A nanobody against a bacterial nucleotidyltransferase

The site on this bacterial nucleotidyltransferase poses a problem of mixed chemistry. Acidic side chains lie on and beside its strands, while a helix displays aromatic rings among charges of both signs. A binder must cover this surface while making up for the water it strips from each charged group. All structures and binding effects described here are computational predictions.

The target sequence is: MLSATEAAALREFVTHVREALGSDLRAARLFGSRARGEGHEYSDLDVALIVSPRGRARRYAVYDLAFDVGLAHGVEISPLVIEEERLDHLRRRERLIAHAIDVDGIPLT

The starting nanobody is: DVQLQASGGGSVQAGGSLRLSCVASQNIAGMYRLGWYRQVPGSQRERVALIVEDRPKYAGSVEGRFTISRDNAKNSIYLQMNNLKPEDSAVYYCRAGSSISYWGQGTQVTVSS

Numbering is sequential along each chain, without an antibody scheme. The nanobody's binding loops are CDR1, CDR2 and CDR3, and its framework also meets the target at Y42, F67 and E76. Replacements always refer to the nanobody. Each variant is compared with the reference, the best design so far.

The R33K+R95Y variant is predicted to bind far more weakly than the starting design. In the reference, R33 of CDR1 rests against target S78, and R95 of CDR3 forms salt bridges with target D44 and E76. Tyrosine cannot supply that charge, a plausible cost, but the variant has no reliable modelled pose.

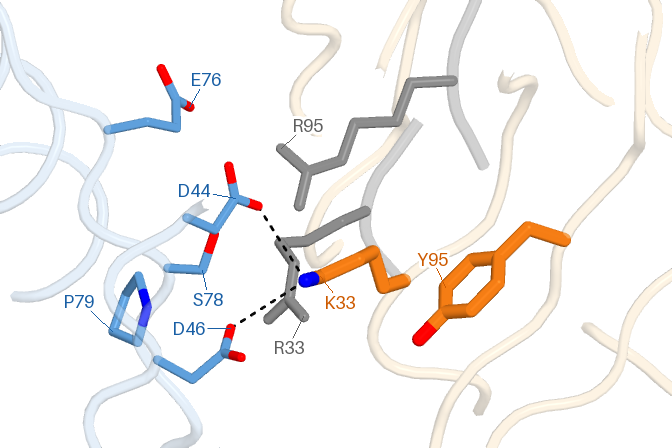
R33K+R95Y near target D44, D46, E76 and S78, with old side chains gray, new ones orange and target residues blue. In every panel, a dashed line is a polar contact in that particular model; the text counts only contacts that most of the models share.

Per the model, Y58M+R95Y probably impairs recognition of the target. Y58 of CDR2 only grazes target F67, so the loss of the R95 charge is the likelier cause, though the new contacts are uncertain.

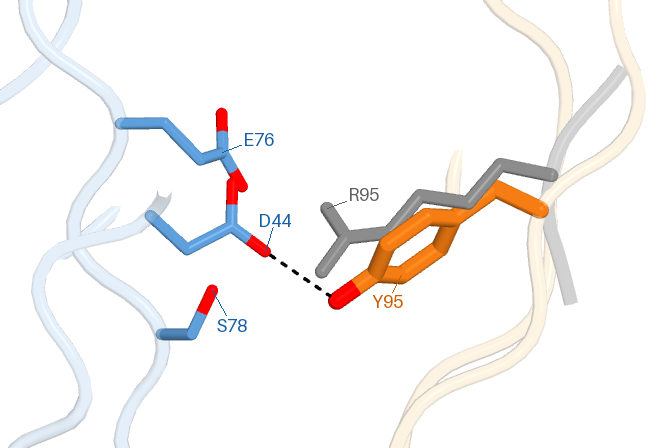
R95Y beside target D44, E76 and S78.

With R95F alone, the modelled complex seems much more loosely bound. No dependable pose emerges, but the lone replacement shows that position 95 matters. A nonpolar ring presumably leaves the target's carboxylates without the partner that arginine provides.

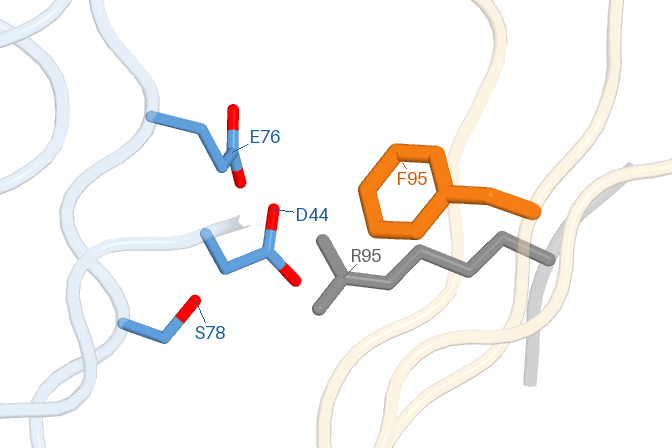
R95F beside target D44, E76 and S78.

Predicted binding of the R33Y variant is far weaker than that of the reference. A stiff, neutral ring replaces the flexible cation lying against target S78, which may suit the acidic surroundings poorly. The model cannot place this variant with confidence.

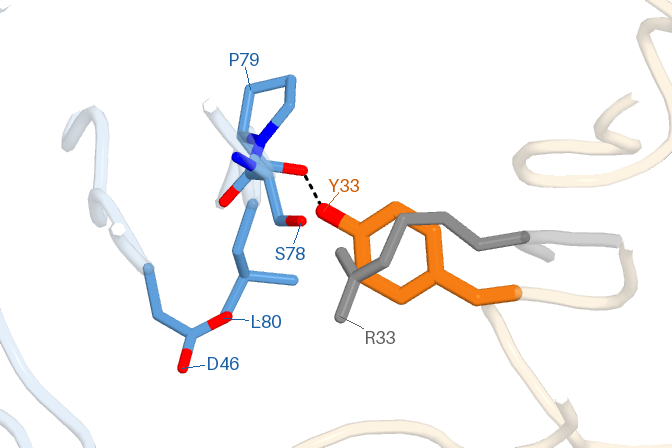
R33Y near target D46, S78, P79 and L80.

The model suggests that V52M+D54L+R55T+S99M impairs recognition. In the reference's CDR2, V52 touches target Y63, D54 brushes Y60, and R55 lies along Y60 while pairing with D64. S99 of CDR3 hardly reaches the target. Threonine gives up both reach and charge at 55, but without a settled pose no single replacement can be blamed.

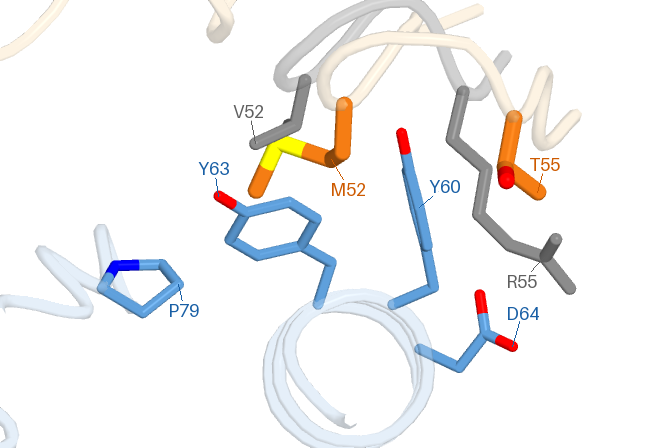
V52M and R55T near target Y60, Y63, D64 and P79.

With E53D+R55Y+K57E+A59T, all in CDR2, the predicted complex seems far looser. E53 of the reference pairs with target R56 and R59, and K57 with target D68, while A59 skims target F67. The variant's pose is unresolved, but reversing the charge at 57 and removing it at 55 could make this loop too acidic for target D64 and D68.

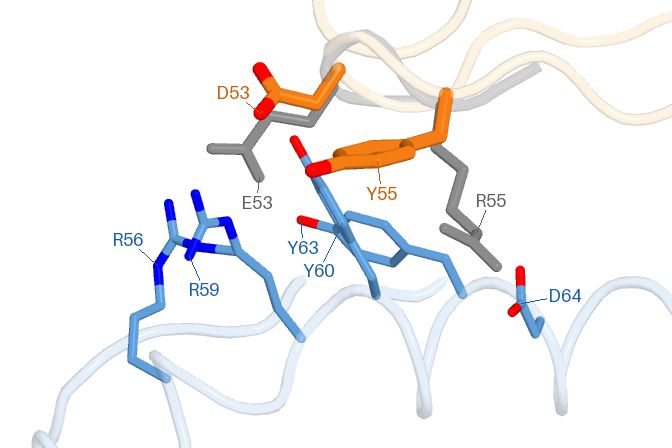
E53D and R55Y, with the variant laid onto the reference pose, near target R56, R59, Y60, Y63 and D64.

The R95D variant is expected to bind more weakly than the reference. Its placement is also uncertain. A carboxylate facing target D44 and E76 would be repelled, consistent with a preference for positive charge here.

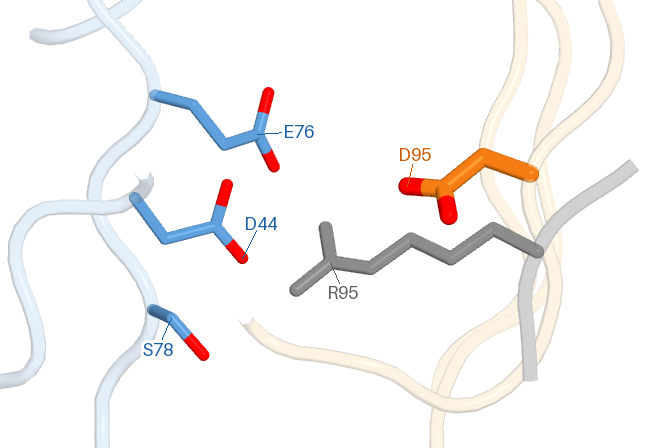
R95D beside target D44, E76 and S78.

In the model, Y32Q+R95F probably harms recognition severely, and no trustworthy pose results. Y32 of CDR1 hydrogen-bonds to the backbone of target P79 in the reference. Since R95F is damaging by itself, the effect of exchanging that ring for an amide remains unknown.

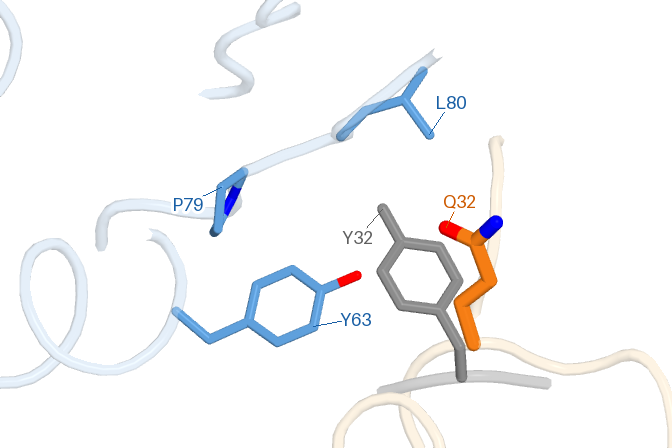
Y32Q near target Y63, P79 and L80.

With E53D+S99A, the computed complex seems much less tightly bound. Aspartate keeps the charge but is one carbon shorter, and might reach target R56 and R59 less easily in this setting. Alanine removes a hydroxyl that scarcely meets the target. With no firm pose, the cause stays open.

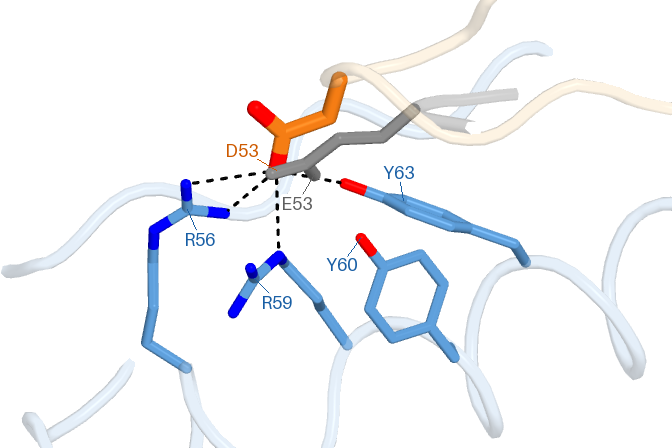
E53D near target R56, R59, Y60 and Y63.

The G97K variant is predicted to bind more strongly and becomes the reference. Glycine at this CDR3 position makes no steady contact, whereas lysine forms salt bridges with target D44 and D46 and hydrogen-bonds to S78. Added charge at the acidic cluster apparently outweighs the loss of framework R47's salt bridge to target E76 and of E53's backbone hydrogen bond to target Y60.

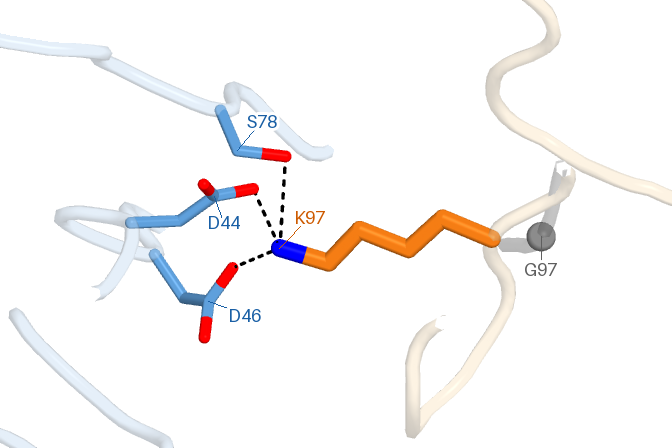
G97K beside target D44, D46 and S78.

Per the model, E53L+R55Y probably impairs recognition greatly. Leucine cannot replace the salt bridges from E53 to target R56 and R59, nor tyrosine the one from R55 to target D64. Either loss could matter, and the resulting pose is undetermined.

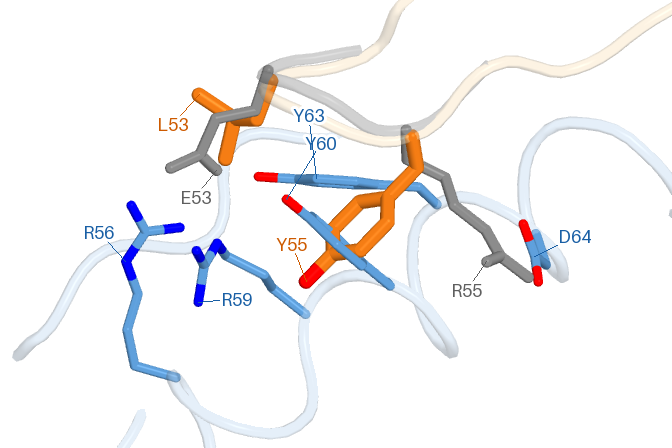
E53L and R55Y, with the variant laid onto the reference pose, near target R56, R59, Y60, Y63 and D64.

With Y32F+R55Y+R95F+K97S, the modelled complex seems far more loosely bound. Y55 settles against target Y60, Y63 and D64 and hydrogen-bonds to D64, so a ring can fit there. F32 touches target L80 but loses the bond to the P79 backbone, and neither F95 nor S97 holds a steady contact. Removing the CDR3 charges probably dominates, although R33 and R47 gain salt bridges to target D44 and E76, respectively.

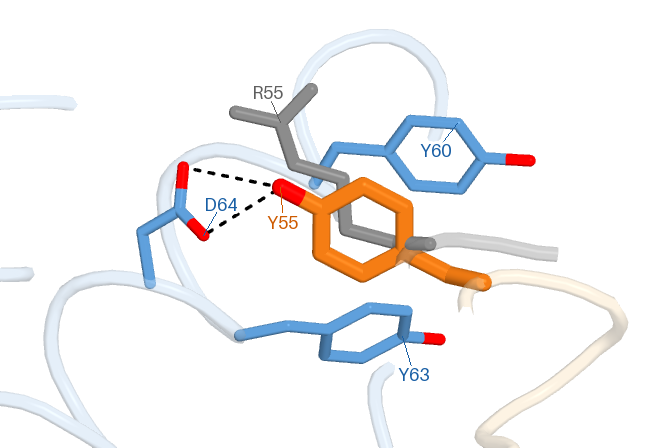
R55Y beside target Y60, Y63 and D64.

Predicted binding of V52R+E53D+D54S+R55Y falls far below that of the reference. R52 still touches target Y63, S54 stays marginal, and Y55 trades the salt bridge with target D64 for a hydrogen bond. D53 keeps target R59 but loses R56 and Y63. Y32 and K97 also lose hydrogen bonds to the target, suggesting a disturbance that spreads beyond CDR2.

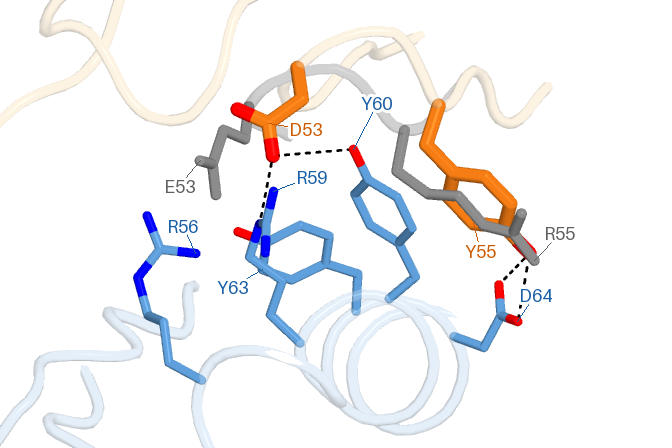
E53D and R55Y near target R56, R59, Y60, Y63 and D64.

According to the model, V52Q+E53D+R55W+S99A probably enhances recognition greatly, and this variant becomes the reference. W55 spreads over target Y60, Y63 and F67 and hydrogen-bonds to D64, its indole suiting an aromatic patch with an acidic edge. Q52 stays against target Y63 and adds a hydrogen bond to the P79 backbone, as Y32 shifts from that backbone to target F31 and D46. D53 holds both target R56 and R59, and A99 meets the nonpolar target L96 and I97.

E53D+S99A fares badly in the starting design, so its effect evidently depends on the surrounding residues. No replacement in this set can take sole credit.

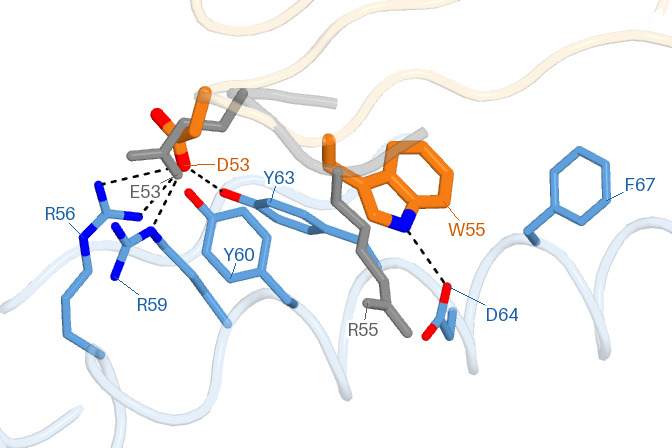
E53D and R55W near target R56, R59, Y60, Y63, D64 and F67.

With Y32P+D54E+A99L+I100V, the predicted complex seems looser. Proline abandons the tyrosine's contacts with target F31, S78, P79 and L80 and its hydrogen bond to D46, plausibly the main cost. E54 loses a backbone hydrogen bond to target Y60, though D53 gains one. In CDR3, L99 keeps only target I97, and V100 gives up a faint touch on target R36.

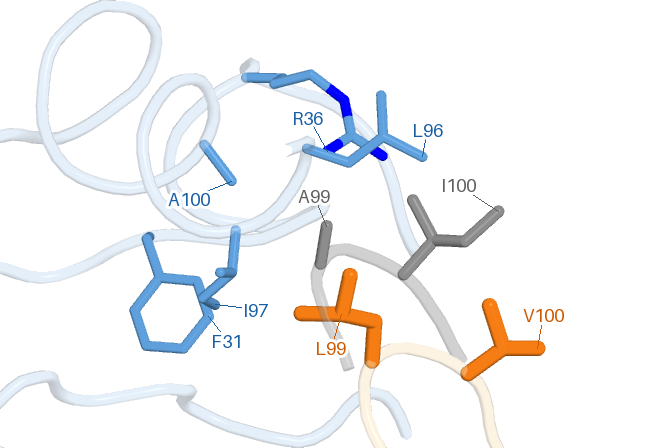
A99L and I100V near target F31, R36, L96, I97 and A100.

The G30D+S101T variant is predicted to bind more strongly and is carried forward. Position 30 in CDR1 makes no steady contact before or after. T101 in CDR3 just reaches target D44 and D46, which serine does not, and K97 now also rests against D44. These small changes do not clearly explain the gain.

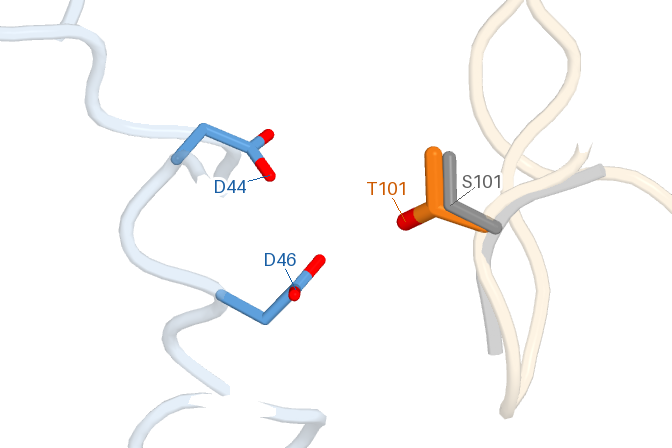
S101T near target D44 and D46.

The model indicates that R33Y+A99L probably impairs recognition. R33 now forms a salt bridge with target E76 and hydrogen-bonds to S78. Tyrosine still touches S78 but offers E76 only a neutral hydrogen bond. L99 keeps target L96 and loses I97, while Y32 slips from target F31 and S78. The earlier R33Y result points to the lost charge, although leucine may also fit poorly.

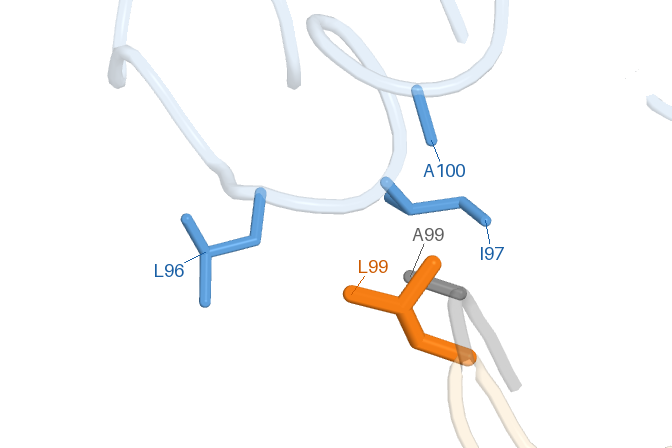
A99L near target L96, I97 and A100.

With D53Q+T101K, the computed complex seems much more loosely bound. Q53 keeps a hydrogen bond to target Y63 and reaches L80 and the V81 backbone, but forfeits the salt bridges to R56 and R59. W55 also leaves target F67. New pairings of K101 with target D44 and of D54 with target R59 apparently do not compensate.

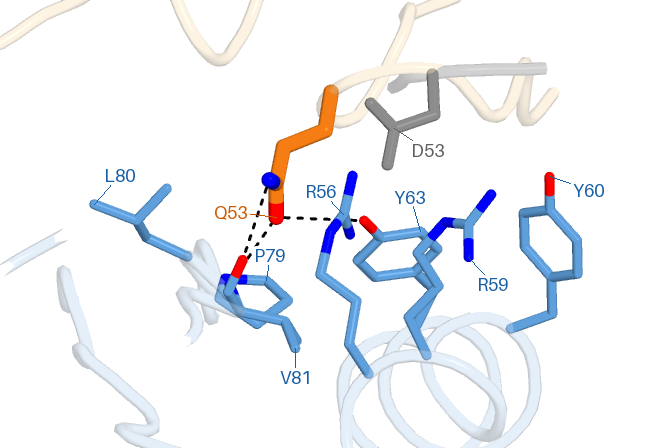
D53Q near target R56, R59, Y60, Y63 and V81.

The Y32L+D53M variant is expected to bind far more weakly than the reference. Of the tyrosine's target partners, L32 retains only L80. M53 merely leans on target Y63, without the aspartate's salt bridges or hydrogen bond. W55 again loses target F67, and R95 loses target E76. Nonpolar chains seem to be poor substitutes at these positions, though their effects cannot be separated.

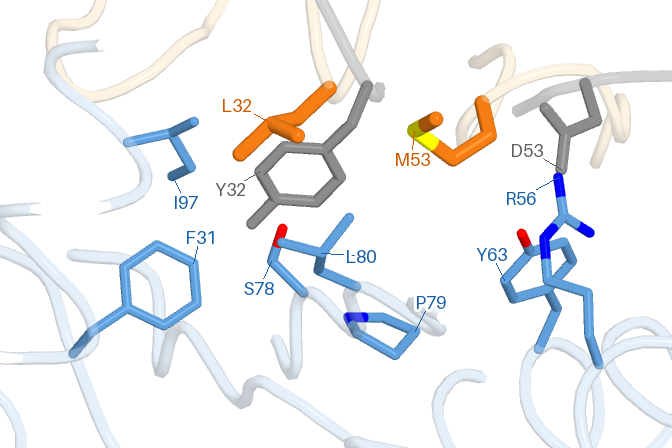
Y32L and D53M near target F31, R56, Y63, S78, P79 and L80.

The best design overall carries G30D+V52Q+E53D+R55W+G97K+S99A+S101T. It has a confidently modelled interface and is predicted to bind far more strongly than the starting nanobody.

Its sequence is: DVQLQASGGGSVQAGGSLRLSCVASQNIADMYRLGWYRQVPGSQRERVALIQDDWPKYAGSVEGRFTISRDNAKNSIYLQMNNLKPEDSAVYYCRAKSAITYWGQGTQVTVSS

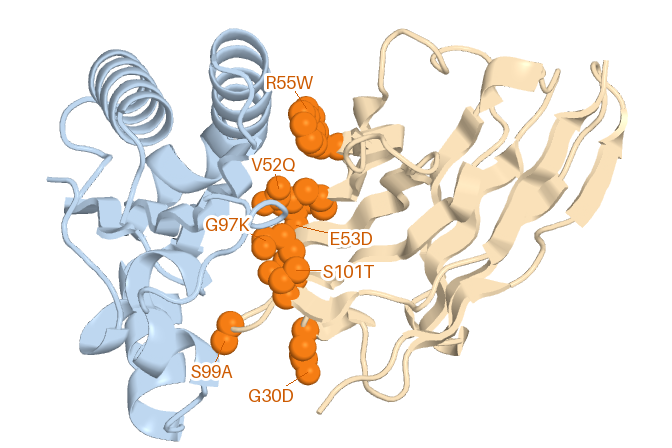
The whole final complex, with the target pale blue, the binder pale orange and side chains that differ from the start as orange spheres.

The predictions favor, most clearly, positive charge facing the target's D44, D46 and E76. Binder R33, R95 and K97 supply it, each supported by single replacements, and framework Y37 and R47 also engage E76. Aromatic residues at 33 or 95, and an acid at 95, are disfavored.

The other preferences rest on combined replacements. Along the target helix, the model favors an acid at binder position 53 for target R56 and R59, with aspartate succeeding alongside Q52, W55 and K97. Tryptophan at 55 covers the aromatic patch, whereas every variant with tyrosine there fares poorly. Tyrosine at 32 offers both a ring and a hydroxyl to the strand region, and alanine at 99 meets target L96 and I97 together, as leucine does not. The predictions argue against giving up Y32, neutralizing position 53, or trading the charges that face the acidic cluster for hydrophobic bulk.